User: The target is the cAMP-dependent protein kinase type II-alpha regulatory subunit from Lophotrochozoa.

Target sequence: MPSAPPGPKSISKELIKSAILDNDFMKNLDIGQIREIVDCMHPVENPKDSTIIKEGDVGSLVYVMEEGKVQVTKDGQLLTHMGPGKVFGELAILYNCTRTASVKGE

Starting binder: SPAPVYAIPAAEARRKFIEALGLEGFLRKAYDYLKEKIEKGEKISIPGLVPYKEVYRRVMAAIEELRRQ

Predicted structure:
Amino acid sequence: MPSAPPGPKSISKELIKSAILDNDFMKNLDIGQIREIVDCMHPVENPKDSTIIKEGDVGSLVYVMEEGKVQVTKDGQLLTHMGPGKVFGELAILYNCTRTASVKGE
Amino acid sequence: SPAPVYAIPAAEARRKFIEALGLEGFLRKAYDYLKEKIEKGEKISIPGLVPYKEVYRRVMAAIEELRRQ
Repeated sequence: MPSAPPGPKSISKELIKSAILDNDFMKNLDIGQIREIVDCMHPVENPKDSTIIKEGDVGSLVYVMEEGKVQVTKDGQLLTHMGPGKVFGELAILYNCTRTASVKGE
Repeated sequence: SPAPVYAIPAAEARRKFIEALGLEGFLRKAYDYLKEKIEKGEKISIPGLVPYKEVYRRVMAAIEELRRQ
């Protein structure tokens, strides 16, 4: 039987939705708005060791990481790691300010 | 291989929050969220990558401005 190939984002959409619902700020949207956000998100290439967010930049994007791990550094010092299923950069929703740390793919 | 990361413009997400909650409701939720983080002693949002106190001050100013109208 012919079927449409699954979109590259179908599994990703469920992970993004779950990350939003687990975020104490973003979970306040209703499900229709959450679905709209998920549908508007676009993939960003992040090669190993590349910088996703650079300290000092004005942040205008909100991110969700599907897989892998990132390191968070400030002034060259490791602060922590983050795994998949988390929203990051979400405070740009409230206010555009400079990023206080860098996020780099591992 | 590239890590799969997805992004949305913060302004677009903000519009959806305001559409869902109204401007005052959006600001109140932001205020409550930031107050809770500050009361727990958190200084910066590692996931959000910004200082909580700076954003809190700006949200408080916005609420005050809204209430003067």

Model: All structures and binding effects here are computed, and only experiments could confirm them.

User: What happens on changing the binder's phenylalanine 17 to methionine?

Model: Predicted affinity is essentially unchanged, so the starting design remains the incumbent. From the first helix, Phe17 rests against the target's Phe25, Met26, Leu29 and Ile93. Methionine keeps all but Met26, suggesting that a flexible hydrophobic side chain can serve here too.

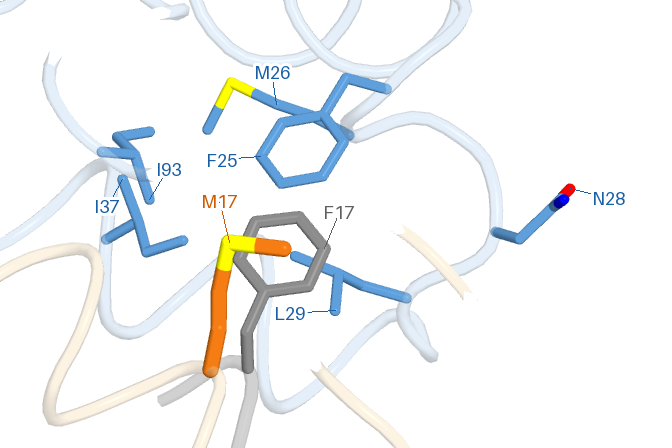
Phenylalanine 17 to methionine near target Phe25, Leu29 and Ile93, with the old side chain gray, the new orange and target residues blue. Each close-up shows one of several predicted models, with close polar atoms joined by dashes; the text follows the consensus of the predictions, so the two can differ.

User: What about arginine 14 to proline with valine 50 to glutamate?

Model: Predicted affinity decreases sharply, and the incumbent stays. Binder Arg14 hydrogen-bonds to the backbone of target Ala92 and Ile93, while loop residue Val50 touches target Leu91 and Cys97. The variant has no reliable modelled placement. Proline may disrupt the first helix, or glutamate may bring charge into a greasy spot.

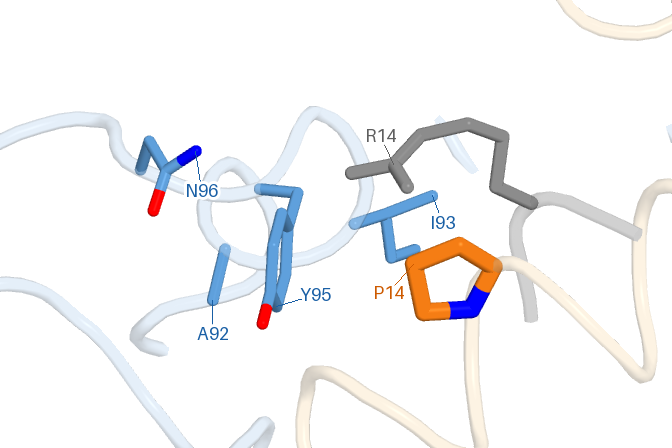
Arginine 14 to proline, with target Ala92 and Ile93.

User: And glutamate 19 to aspartate with tyrosine 52 to alanine?

Model: Predicted binding holds about level, and neither edit is kept. Shortening binder residue 19 removes a close like-charge approach to target Glu36, while trimming residue 52 in the third helix loses contact with target Leu91. The effects could cancel, or both could be small.

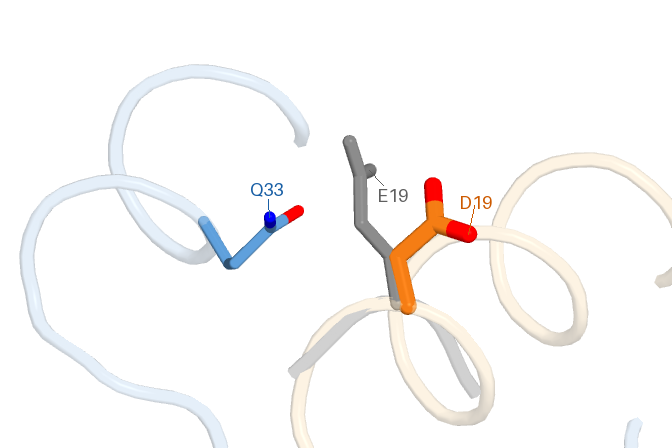
Glutamate 19 to aspartate, with target Gln33.

User: How does proline 4 to serine with serine 45 to alanine fare?

Model: This step is predicted to improve binding and becomes the incumbent. In the binder's strand, Ser4 keeps proline's backbone hydrogen bond to target Glu66, adds one to Glu67, and bonds to Glu66 through its side chain. Loop residue 45 now only grazes target Leu91. Better strand pairing is a plausible cause, though the edits are not separated.

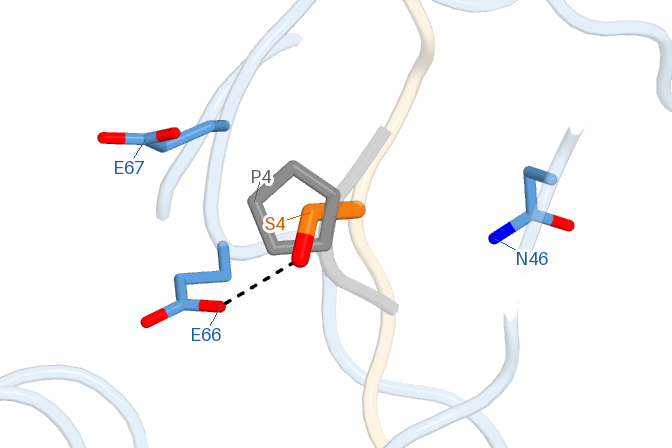
Proline 4 to serine, with target Glu66 and Glu67.

User: What about proline 9 to alanine with alanine 13 to valine?

Model: Predicted affinity hardly moves, so the incumbent stands. In the binder's first helix, Val13 extends alanine's contact with target Ile93 to Met26 and Ile37. At the strand's end, Ala9 largely gives up proline's packing against target Leu61, perhaps offsetting that gain.

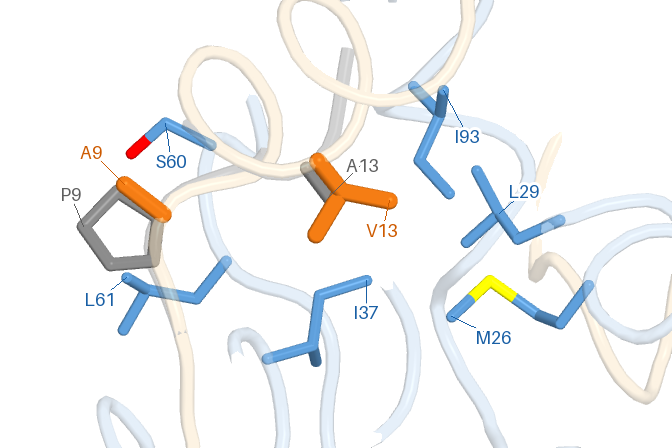
Proline 9 to alanine and alanine 13 to valine, with target Met26, Ile37, Leu61 and Ile93.

User: And valine 5 to leucine with glycine 48 to methionine?

Model: The pair is expected to make little difference and is dropped. Binder Leu5 retains the strand's backbone bond to target Val44 and newly reaches Asn46 and Ile52. Loop residue 48, previously just brushing the surface, settles against target Leu91, Cys97 and Arg99. Extra contact need not raise predicted affinity.

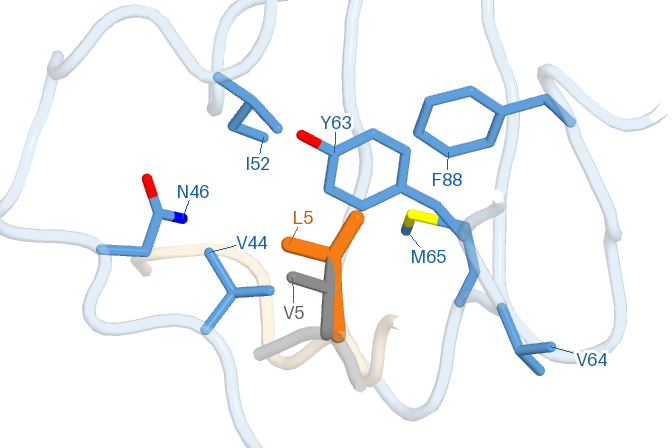
Valine 5 to leucine, with target Val44, Asn46 and Ile52.

User: What does phenylalanine 26 to leucine with alanine 30 to glycine do?

Model: Predicted affinity increases, and both edits enter the incumbent. In the binder's second helix, residue 26 trades target Ile93 for Phe25 while keeping Leu94, and residue 30 nearly lets go of Leu94. Binder Val59 now reaches that leucine. Smaller side chains may let the helices seat more comfortably on this hydrophobic patch.

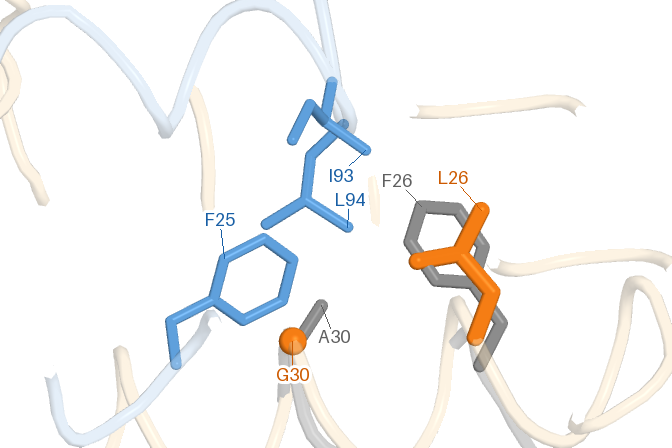
Phenylalanine 26 to leucine and alanine 30 to glycine, with target Phe25, Ile93 and Leu94.

User: How about isoleucine 44 to aspartate with proline 47 to glycine?

Model: This step is expected to help, giving a new incumbent. The binder's loop loses Ile44's contact with target Lys74 and Pro47's backbone bond to target Gly89, and neither replacement makes a lasting contact. Elsewhere, binder Phe17 gains target Asp30 and Gln33 but leaves Phe25. The local contacts do not explain the benefit.

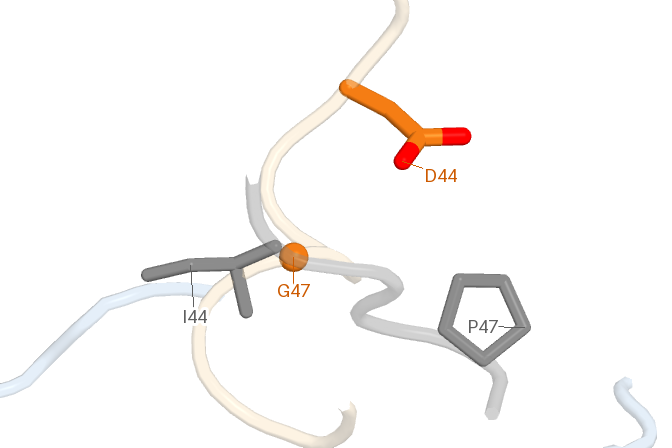
Isoleucine 44 to aspartate and proline 47 to glycine, with the old binder overlaid on the new pose and no target residue close enough to draw.

User: What happens with lysine 16 to glutamate?

Model: It is predicted to impair binding and is discarded. From the binder's first helix, Lys16 forms a salt bridge with target Glu36. Glutamate still lies against Glu36 but now shares its charge, so attraction probably turns into repulsion, despite a new backbone hydrogen bond with target Gln33.

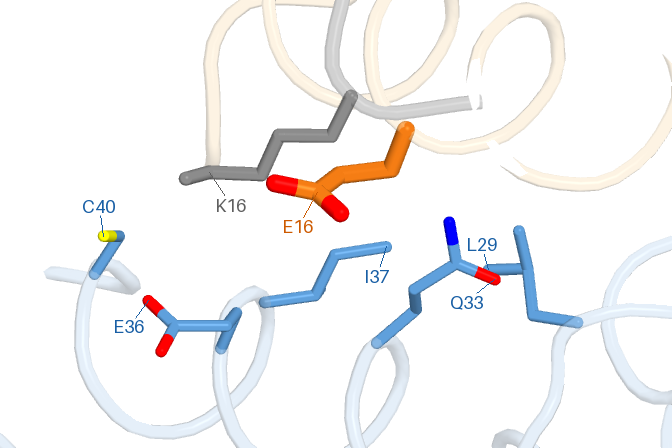
Lysine 16 to glutamate, with target Gln33, Glu36 and Ile37.

User: And valine 5 to alanine with phenylalanine 17 to methionine?

Model: Predicted affinity decreases, leaving the incumbent in place. Binder Ala5 keeps its backbone bond to target Val44 but no longer packs against it. Met17 regains target Phe25 but loses Met26, Asp30, Gln33, Ile34 and Ile37. Methionine was tolerated earlier, yet phenylalanine now reaches further, so either edit could be responsible.

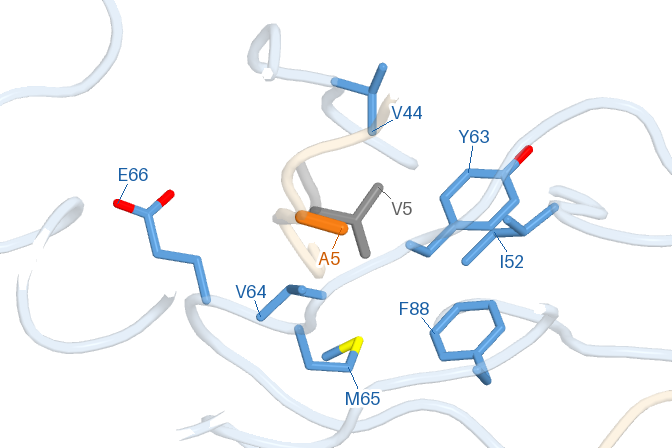
Valine 5 to alanine, with target Val44 and Met65.

User: What about tyrosine 33 to alanine with proline 51 to valine?

Model: This step is expected to hurt badly and is not kept. In the binder's second helix, Tyr33 spans target Asp24, Phe25 and Leu91, whereas alanine reaches only Phe25. Loop residue 51 loses target Thr100. Losing a broad ring and a loop-stiffening proline could both contribute.

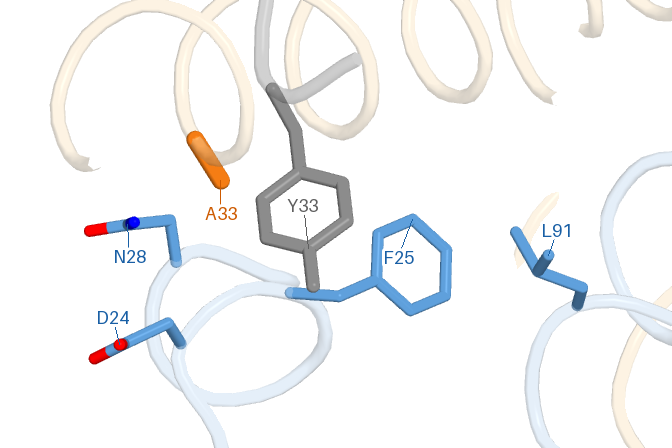
Tyrosine 33 to alanine, with target Asp24, Phe25 and Leu91.

User: How does proline 9 to tryptophan with leucine 34 to methionine fare?

Model: Predicted affinity falls steeply, so the incumbent holds. Binder Trp9 adds target Ser60 to proline's Leu61 contact, and Met34 in the second helix rests on target Leu91, which leucine only skims. These gains do not explain the decline. Since alanine at position 9 was tolerated in another pair, bulk is more suspect than losing proline.

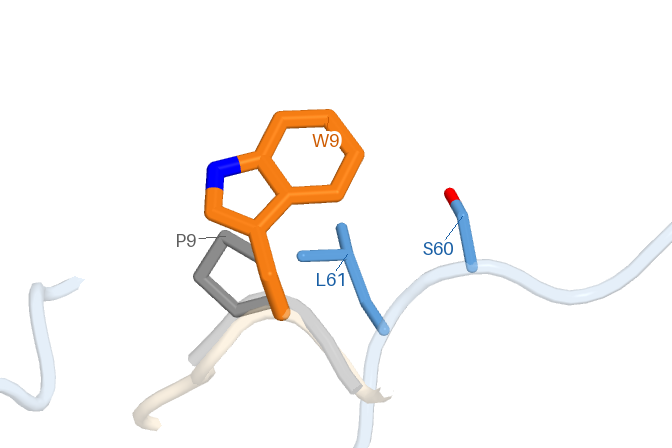
Proline 9 to tryptophan, with target Ser60 and Leu61.

User: And arginine 57 to glutamate?

Model: The edit is predicted to improve binding and joins the incumbent. Neither side chain, on the binder's third helix, makes steady contact with the target. Binder Leu49 gains target Arg99, and binder Tyr6 loses a hydrogen bond to target Ser12. The effect seems indirect, perhaps through charge balance within the binder.

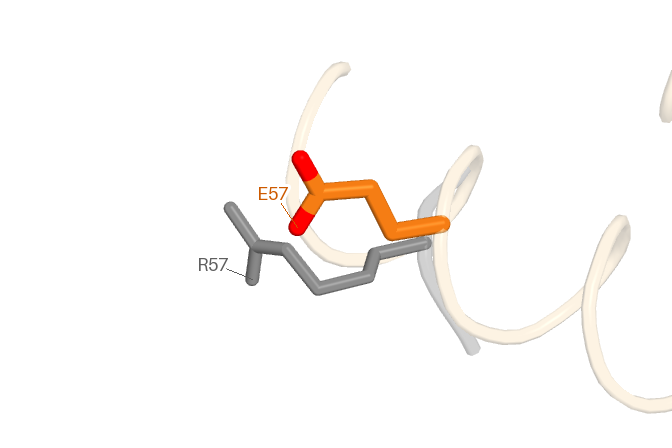
Arginine 57 to glutamate, with no target residue near enough to draw.

User: What about alanine 10 to valine with glycine 48 to methionine?

Model: Predicted affinity decreases greatly, and the incumbent stays. Starting the binder's first helix, Ala10 bonds to target Ser60 through the backbone and touches Ala92. Valine keeps both and also presses on target Ser60, Leu61 and Ile93, possibly crowding them. Binder Met48 loses glycine's backbone bond to target Thr100. Its earlier tolerance came before the loop changed, so it may share the blame.

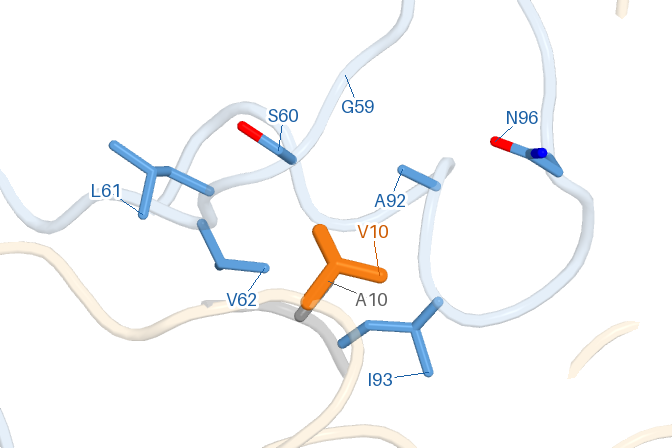
Alanine 10 to valine, with target Ser60, Leu61, Ala92 and Ile93.

User: And leucine 26 to phenylalanine with lysine 29 to arginine?

Model: The pair is expected to hurt and is set aside. In the binder's second helix, Phe26 keeps target Ile93 and Leu94 but loses Leu29. Binder Arg29 also loses that leucine, along with lysine's hydrogen bond to the backbone of target Asn28. Preserving charge or hydrophobicity apparently does not guarantee the fit.

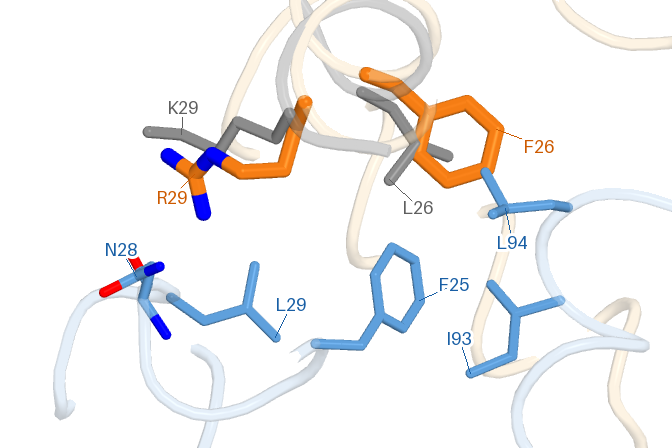
Leucine 26 to phenylalanine and lysine 29 to arginine, with target Asn28, Leu29, Ile93 and Leu94.

User: What does lysine 29 to threonine with glycine 30 to leucine do?

Model: It is predicted to impair binding severely, so neither edit survives. Binder Thr29 touches target Phe25 and Asn28 but lacks lysine's hydrogen bond. Binder Leu30 lies against target Phe25 and Leu94, which glycine scarcely meets, and may wedge the second helix away from its preferred position.

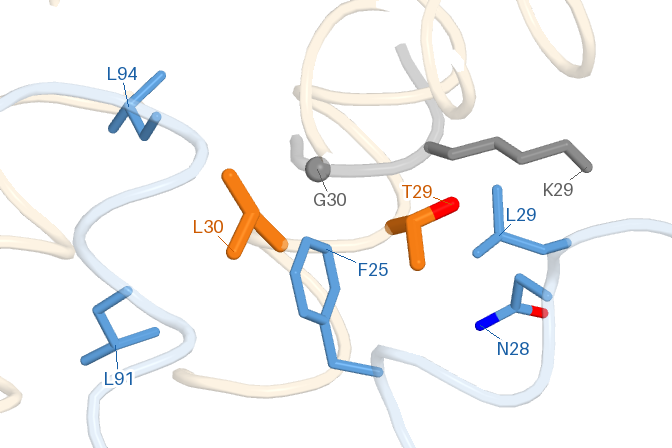
Lysine 29 to threonine and glycine 30 to leucine, with target Phe25, Asn28 and Leu94.

User: How about alanine 10 to aspartate with lysine 16 to glutamine?

Model: Predicted affinity drops heavily, and the incumbent remains. Binder Asp10 gains a hydrogen bond to target Asn96 but places a charge in a seemingly tight spot by Ser60 and Ala92. Binder Gln16 forfeits the salt bridge to target Glu36, consistent with the earlier cost of replacing this lysine.

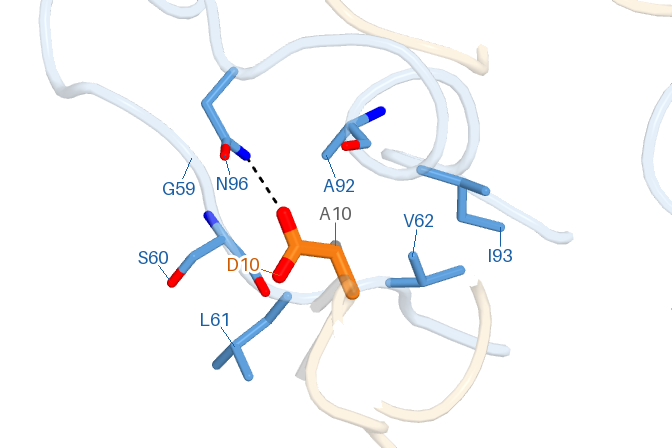
Alanine 10 to aspartate, with target Ser60, Ala92 and Asn96.

User: And serine 4 to proline with glycine 30 to alanine?

Model: These reversions are expected to hurt considerably and are dropped. Binder Pro4 keeps both backbone bonds but loses serine's side-chain bond to target Glu66. Binder Ala30 presses on target Phe25 and Leu94, as leucine did. Either the missing hydroxyl or the added methyl could matter.

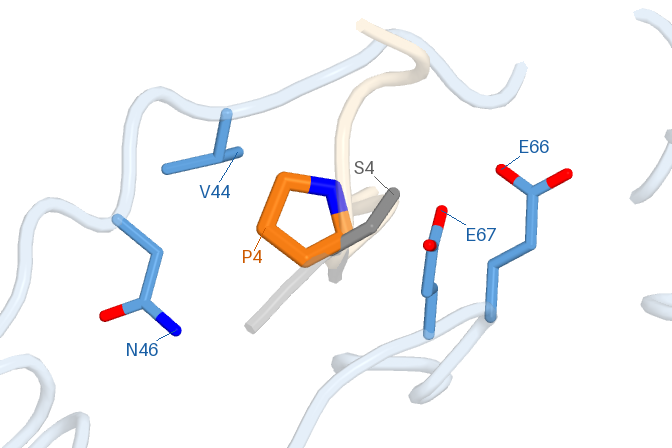
Serine 4 to proline, with target Glu66 and Glu67.

User: Which design is best overall, and what does this target want?

Model: The incumbent carrying Ser4, Leu26, Gly30, Asp44, Ala45, Gly47 and Glu57 is best, with a confidently modelled interface and much higher predicted affinity than the start.

Final binder: SPASVYAIPAAEARRKFIEALGLEGLLRKGYDYLKEKIEKGEKDAIGGLVPYKEVYERVMAAIEELRRQ

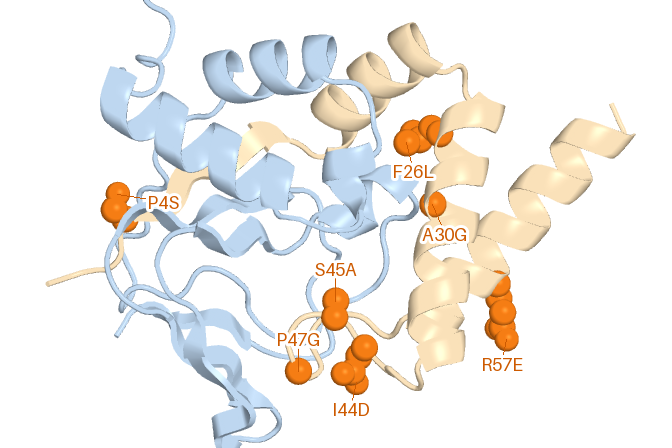
The final complex, with the target pale blue, the binder pale orange and changed side chains as orange spheres.

The predictions favor a binder strand at positions 4 to 8 that hydrogen-bonds to the target's backbone, with serine at 4 for target Glu66 and valine or leucine at 5. In the first helix, they favor small Ala10, Arg14 reaching the target's backbone, positive Lys16 opposite target Glu36, and hydrophobic Phe17 near target Leu29 and Ile93.

In the second helix, binder Leu26, Lys29, Gly30 and aromatic Tyr33 suit the surface around target Phe25, Asn28 and Leu94. The binder's loop grips target Thr100 through Gly48, Leu49 and Pro51, with nonpolar Val50 against target Leu91. Away from the interface, glutamate is preferred to arginine at binder position 57.

The predictions argue against bulk at binder positions 9, 10 and 30, proline at 14, charge at 50, and losing the positive charge at 16. Most of these lessons come from paired edits, so only the preferences at 16 and 57 rest on isolated changes.